# Fitting a helical minibinder to the toxin RelE

How does a binder cover an oily surface that is interrupted by polar groups and ringed with charges of both signs? That is the problem posed by this site on the addiction module toxin RelE, from a bacterium of the FCB group. Burying hydrocarbon is generally favorable, but a polar group stripped of water needs a new partner.

The target sequence is: MLKLKTKWFNKWTKKNSVEDETLLAAIDNINNNLGVADLGGGLYKVRTAKTGQGKRGSYRTIVVFKKYEIAVFIYGFSKNEKDNLSNDETKYFKKLAKDLLAIDNEEYQRMIKLEEFINIKV

The starting binder, 91 residues long, is: MEDYFIEQIKEVRKLFKELKKTNSKKRKKKLVRAILDILEFLYEILIVRLRRKKKEAGNNGEKKEEYERIAERLKERYDKVVEYLEKLLEE

Every structure and every effect on binding here comes from a computational prediction, and none is measured.

The binder's second helix runs across the site, from target W8, past target L96 and L100, to target E107 and R110. Its first helix rests against target Y92. Each candidate carries one or more mutations of the template, meaning the best binder so far, and is compared with it.

## The central helix and its flanks

Is binding gained or reduced with R51S?

Result: Gained, in the prediction. Binder R51 forms salt bridges with target E107 and E116, but also sits near the positive target R110. Serine hydrogen-bonds to E107 and fits against target I103. Relief from repulsion and bulk plausibly outweighs the lost salt bridges. R51S enters the template.

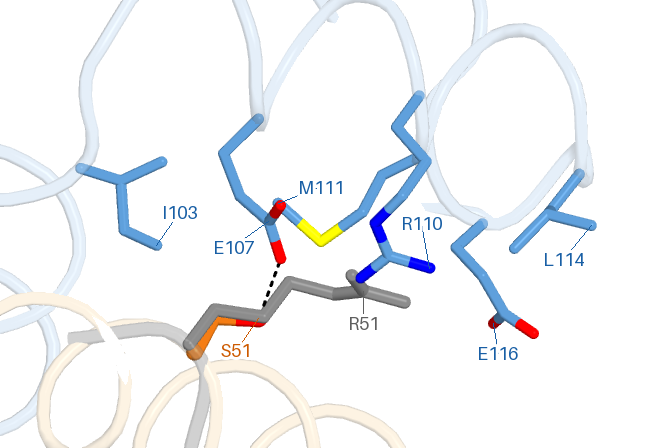
R51S is shown with the old side chain in gray, the new one in orange, and target I103, E107, R110, M111, L114 and E116 in blue. Only one of the repeated predictions is pictured each time, with dashes for its possible hydrogen bonds; some don't hold up in repeat predictions, and the text doesn't count them.

Following Y4I/E44L/K54W, how does the binder compare with the template?

Result: It is predicted to bind comparably, and the template stays. Leucine gives up the hydrogen bonds of binder E44 to target T6 and the nearby backbone, lying against T6 and L96 instead. Binder I4 meets target K91 and Y92, while W54 meets target E106 and R110. New packing may offset the lost bonds, but the whole binder also shifts, obscuring each mutation's part.

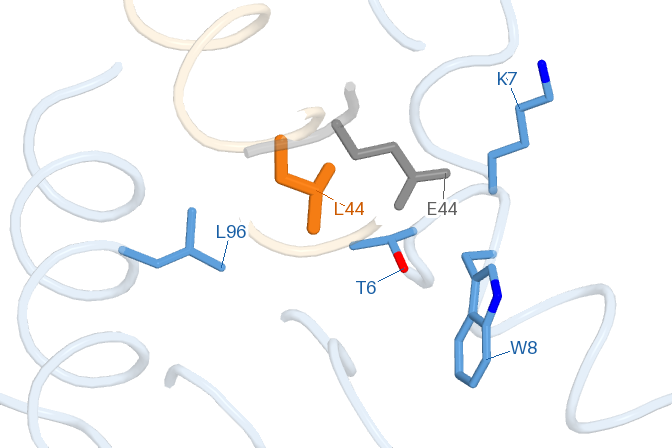
E44L is shown with target T6, K7, W8 and L96.

Does E2F/V48A improve or worsen binding?

Result: It greatly worsens predicted binding. Binder V48 touches target L96, D99, L100 and F117, whereas alanine reaches only L100. Binder F2 finds no lasting partner where glutamate grazed target Y92 and K95. An underfilled hydrophobic patch is a likely cause, although neither mutation is tested alone.

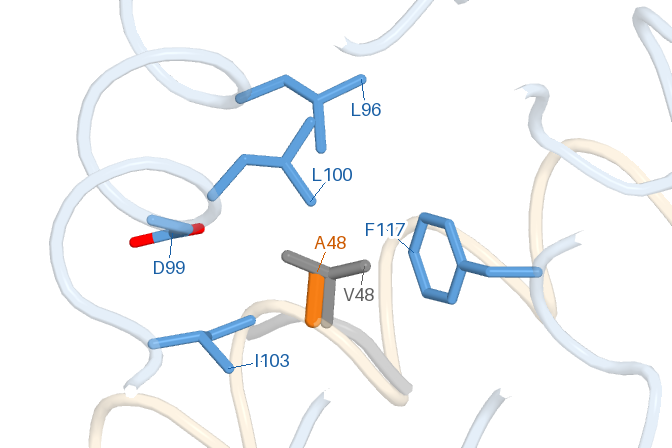
V48A is shown with target L96, D99, L100, I103 and F117.

Do we gain or lose binding with F41H/V48L/R52K?

Result: We lose a great deal, by the prediction. In the template, F41 meets target W8, Y75 and F93, V48 covers the leucine patch, and R52 pairs with target D99. The candidate cannot be placed reliably on the target, so there are no new contacts to interpret or assign blame to.

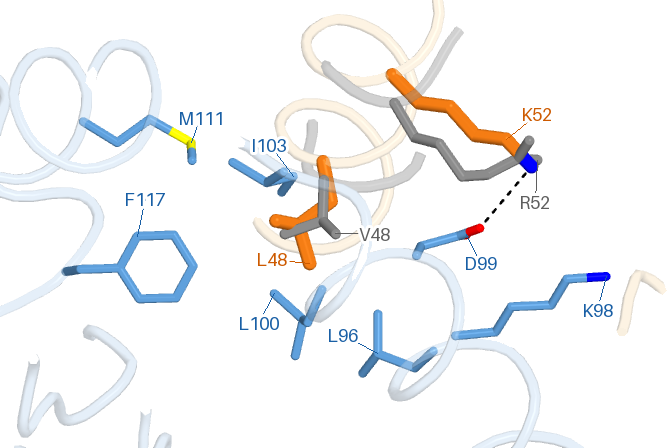
V48L and R52K are shown with target L96, K98, D99, L100 and their neighbors.

After Y43S/K54R, how does the binder stand against the template?

Result: It is expected to bind far worse. Serine loses the light touch of binder Y43 on target E116. Binder R54 gains a salt bridge to target E107 but remains near target R110, and binder S51 loses its hydrogen bond to E107. These modest changes do not readily explain so large a drop.

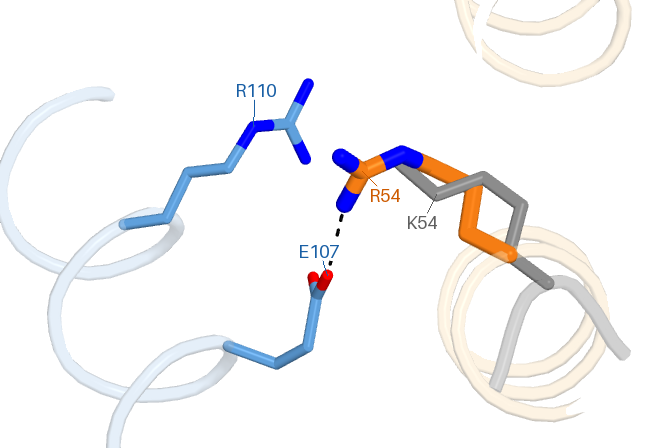
K54R is shown with target E107 and R110.

## The rings and backbone around target W8

Can you tell whether F41I helps or harms binding?

Result: It harms modelled binding. Isoleucine keeps contact with target W8 and Y75 but misses F93, and binder D37 loses part of its hold on W8. Being hydrophobic is apparently not enough here, as the reach and flat shape of the ring also seem to count.

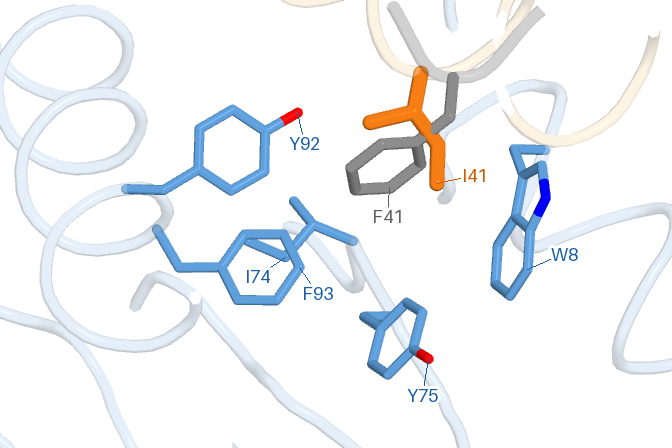
F41I is shown with target W8, I74, Y75, Y92 and F93.

Is binding gained or reduced with F41S?

Result: Sharply reduced, as computed. Of the target rings that phenylalanine touches, serine only brushes W8. A small polar group probably leaves this aromatic cluster uncovered, which fits a larger loss than with isoleucine.

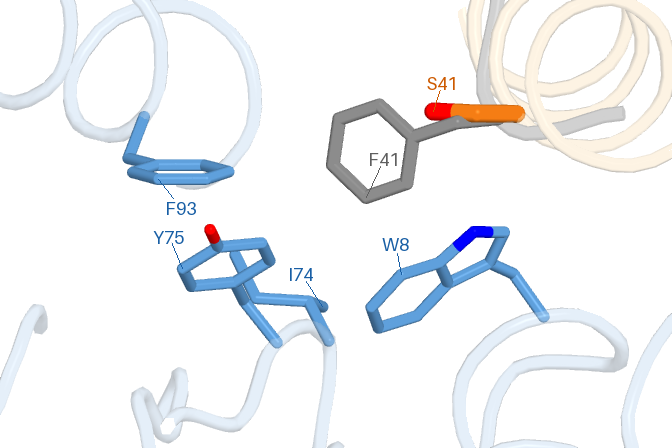
F41S is shown with target W8, I74, Y75 and F93.

Following E44D, how does the binder compare with the template?

Result: It is predicted to bind better, and E44D is carried forward. Aspartate keeps the hydrogen bonds to target T6 and the W8 backbone, while giving up the bond to the K7 backbone. Binder Y43 also gains a hydrogen bond to target E116. The shorter, less flexible acid may let the helix seat more comfortably.

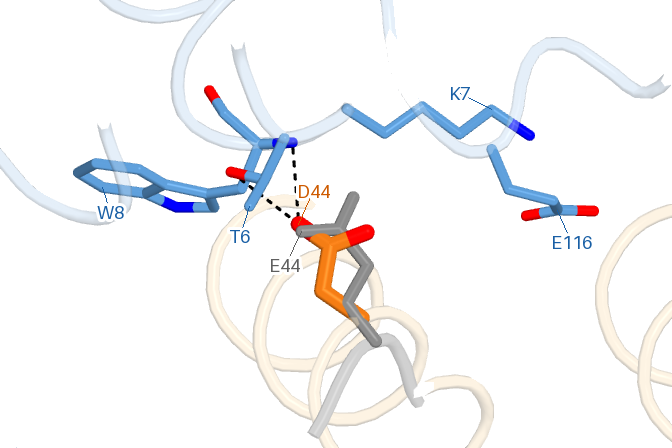
E44D is shown with target T6, K7, W8 and E116.

Does D37E/F41W improve or worsen binding?

Result: It worsens predicted binding severely. Binder W41 touches the same target rings as phenylalanine. Binder E37 stays against target W8, though with less hydrogen bonding than aspartate. The larger side chains may crowd this region, but the contacts alone do not account for the size of the loss.

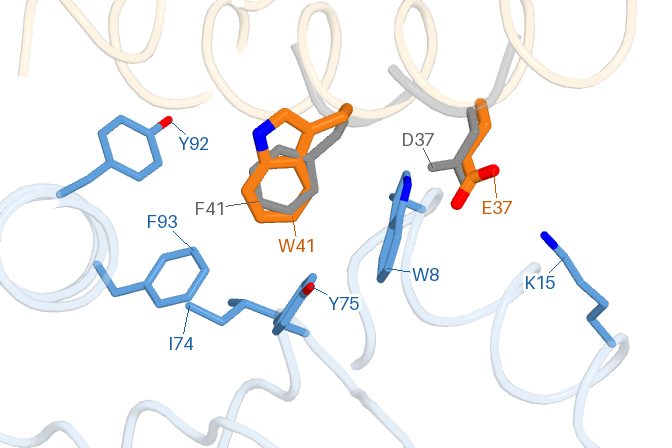
F41W and D37E are shown with target W8, K15, I74, Y75, Y92 and F93.

## Polar contacts of the second and third helices

Do we gain or lose binding with K75E?

Result: We lose predicted binding. Binder K75, on the third helix, lies near target K7, so reversing its charge removes a repulsion. Yet glutamate finds no stable partner, and hydrogen bonds from binder Y43 to target E116 and from binder D44 to target T6 disappear. Perhaps another acid is unwelcome near E116.

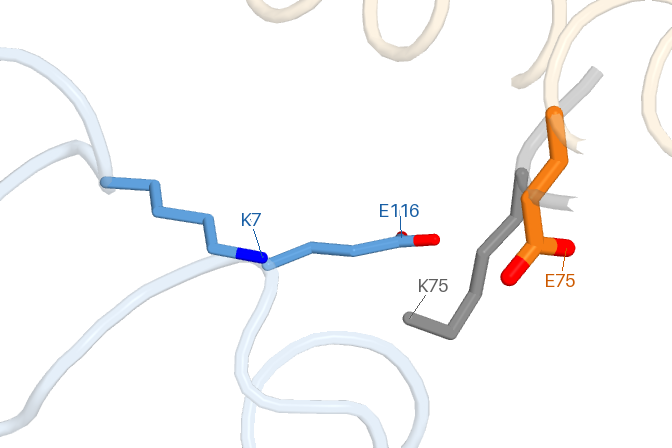
K75E is shown with target K7 and E116.

With K55S/K75R, how does the binder measure up to the template?

Result: It is expected to bind better, and both mutations are kept. Binder K55 hydrogen-bonds to the backbone of target A102, whereas serine nestles against target I103 and bonds to the side chain and backbone of D104. Binder R75 reaches the backbone of target L114 and forms a salt bridge with E116. Both positions acquire suitable polar partners, so either could drive the gain.

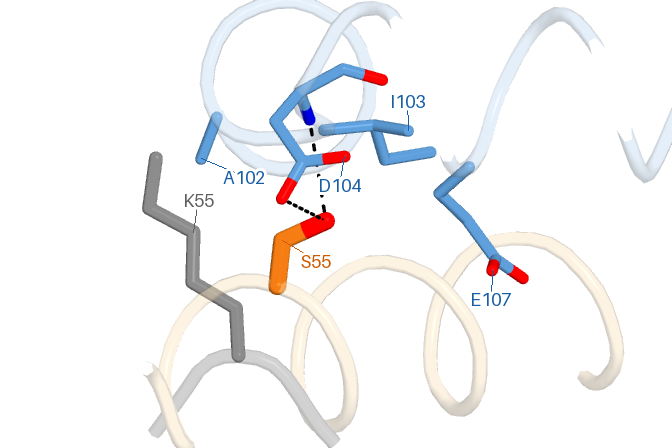
K55S is shown with target A102, I103, D104 and E107.

Can you tell whether M1L/E40Q/R52A improves or worsens binding?

Result: Neither; it looks neutral in the prediction, and the template stays. Binder Q40 and A52 give up salt bridges to target K11 and D99, respectively, but retain some packing, while binder L1 rests on target K95. Those ion pairs may be worth little, or the new packing may compensate.

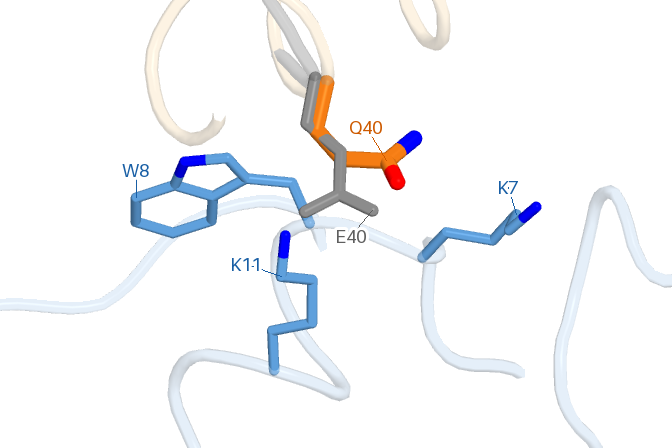
E40Q is shown with target K7, W8 and K11.

Is binding gained or reduced with Y4F/D44S/R75K?

Result: Greatly reduced, as modelled. Binder F4 lies against target E89 and Y92 just as tyrosine does. However, S44 loses the hydrogen bonds to target T6 and the W8 backbone, and binder K75 lets go of target L114 and E116. These polar losses are the likelier causes, though we cannot separate them.

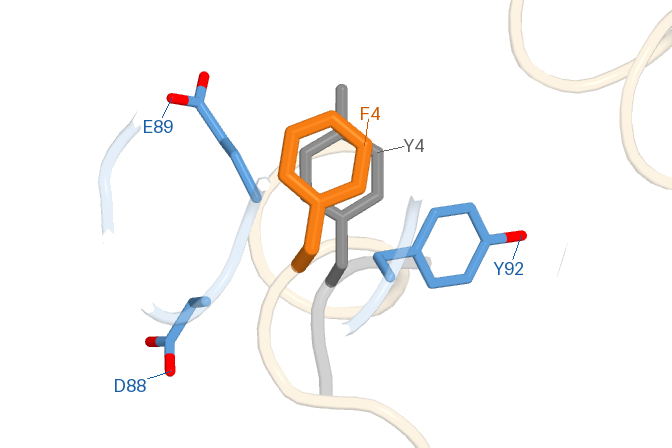
Y4F is shown with target D88, E89 and Y92.

Following D44T, how does the binder compare with the template?

Result: It is predicted to bind worse. Threonine touches target T6 but hydrogen-bonds to neither T6 nor the W8 backbone. This lone mutation suggests that a carboxylate, an excellent acceptor for hydroxyl and backbone NH groups, suits the spot better than a small neutral side chain.

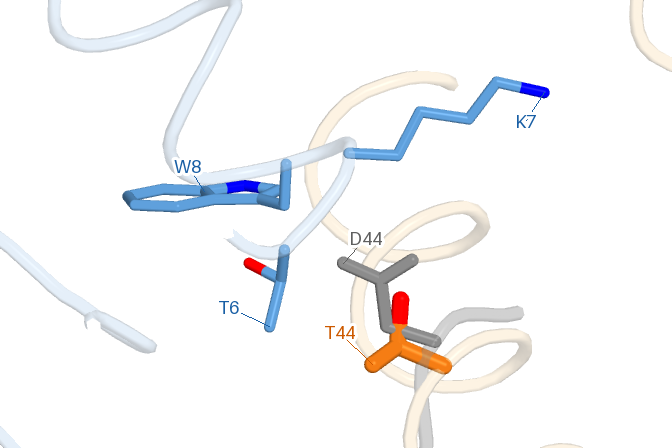
D44T is shown with target T6, K7 and W8.

## The charged rim and the leucine patch

Does R49Y/E68K help or harm binding?

Result: Neither; computed binding is about the same, and the template stays. Binder Y49, like the arginine it replaces, only skims target D99. Binder K68 loses glutamate's salt bridge with target R110, at no evident cost to the pair of mutations.

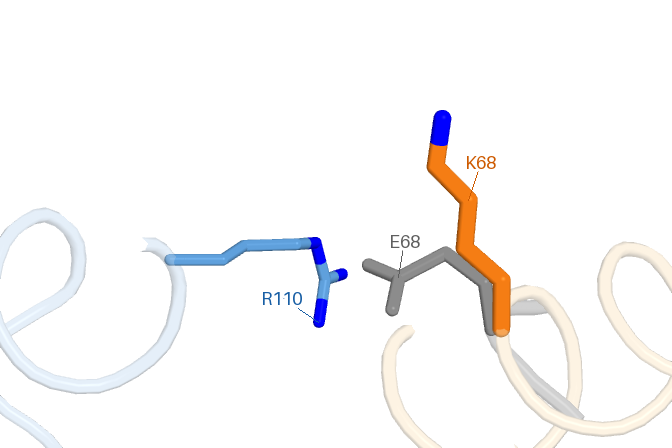
E68K is shown with target R110.

Do we gain or lose binding with E40W/V48L/S55N?

Result: We lose much of the predicted binding. Binder W40 trades a salt bridge with target K11 for packing, and L48 gains target F117 but leaves D99. Binder N55 abandons target I103 and D104 for the A102 backbone. The lost serine bonds or a poor fit of the larger side chains could be responsible.

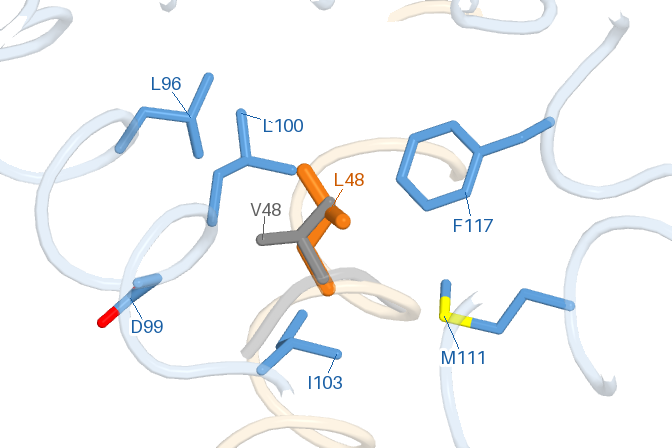
V48L is shown with target L96, D99, L100, I103, M111 and F117.

With E68K alone, how does the binder stand against the template?

Result: It is expected to bind comparably, so the template keeps E68. The salt bridge to target R110 again disappears, now with no other mutation to compensate. It probably contributes little, as is common at a rim where water competes for charges.

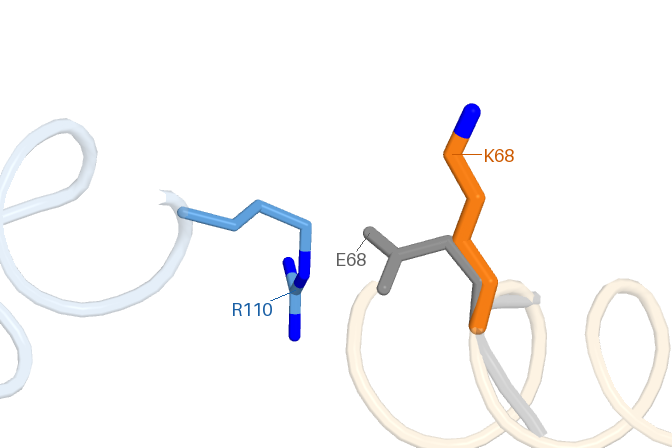
E68K is shown beside target R110.

Can you tell whether M1D/E40L/V48I improves or worsens binding?

Result: It improves predicted binding, and all three mutations are kept. Binder I48 retains valine's contacts with target L96, D99 and L100 and adds F117. Binder L40 gives up a salt bridge and lies along target K7, W8 and K11, where the lysine stems offer hydrocarbon surface. Binder D1 only grazes target K91, Y92 and K95. Fuller hydrophobic packing is a reasonable explanation, but no single mutation can take the credit.

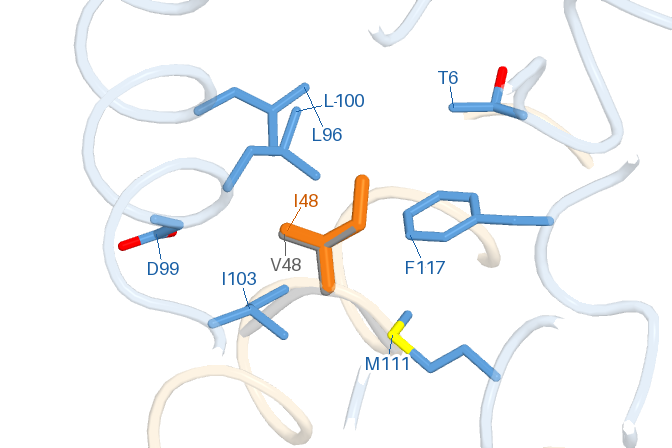
V48I is shown with target T6, L96, D99, L100, I103, M111 and F117.

## The interface as a whole

The best design carries M1D/E40L/E44D/V48I/R51S/K55S/K75R. It is predicted to bind far better than the starting binder, and its interface is modelled with confidence.

Its sequence is: DEDYFIEQIKEVRKLFKELKKTNSKKRKKKLVRAILDILLFLYDILIIRLSRKKSEAGNNGEKKEEYERIAERLRERYDKVVEYLEKLLEE

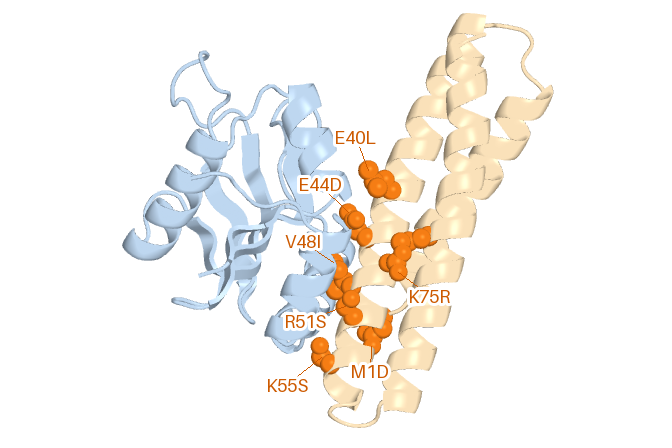
The final complex is shown with the target in pale blue, the binder in pale orange, and the side chains that differ from the start as orange spheres.

So what does this target want? The predictions favor an interface carried by the binder's second helix. Single mutations support phenylalanine at 41 against target W8, Y75 and F93, aspartate at 44 facing target T6 and the W8 backbone, and a small polar serine at 51 beside target E107.

On the less direct evidence of combined mutations, they favor leucine at binder position 40, a beta-branched hydrophobic residue such as isoleucine at 48, serine at 55 for target D104, and arginine at 75 for target L114 and E116. The charge at binder position 68 appears to matter little.

The predictions argue against replacing the ring at binder position 41 with a smaller side chain, putting a small alcohol at 44, or placing an acid at 75. Histidine or tryptophan at 41, serine at 43, and alanine or leucine at 48 also deserve caution, although each fares badly only in company with other mutations and none is tested alone. Overall, this site seems to reward close fit and well-placed hydrogen bonds more reliably than additional salt bridges.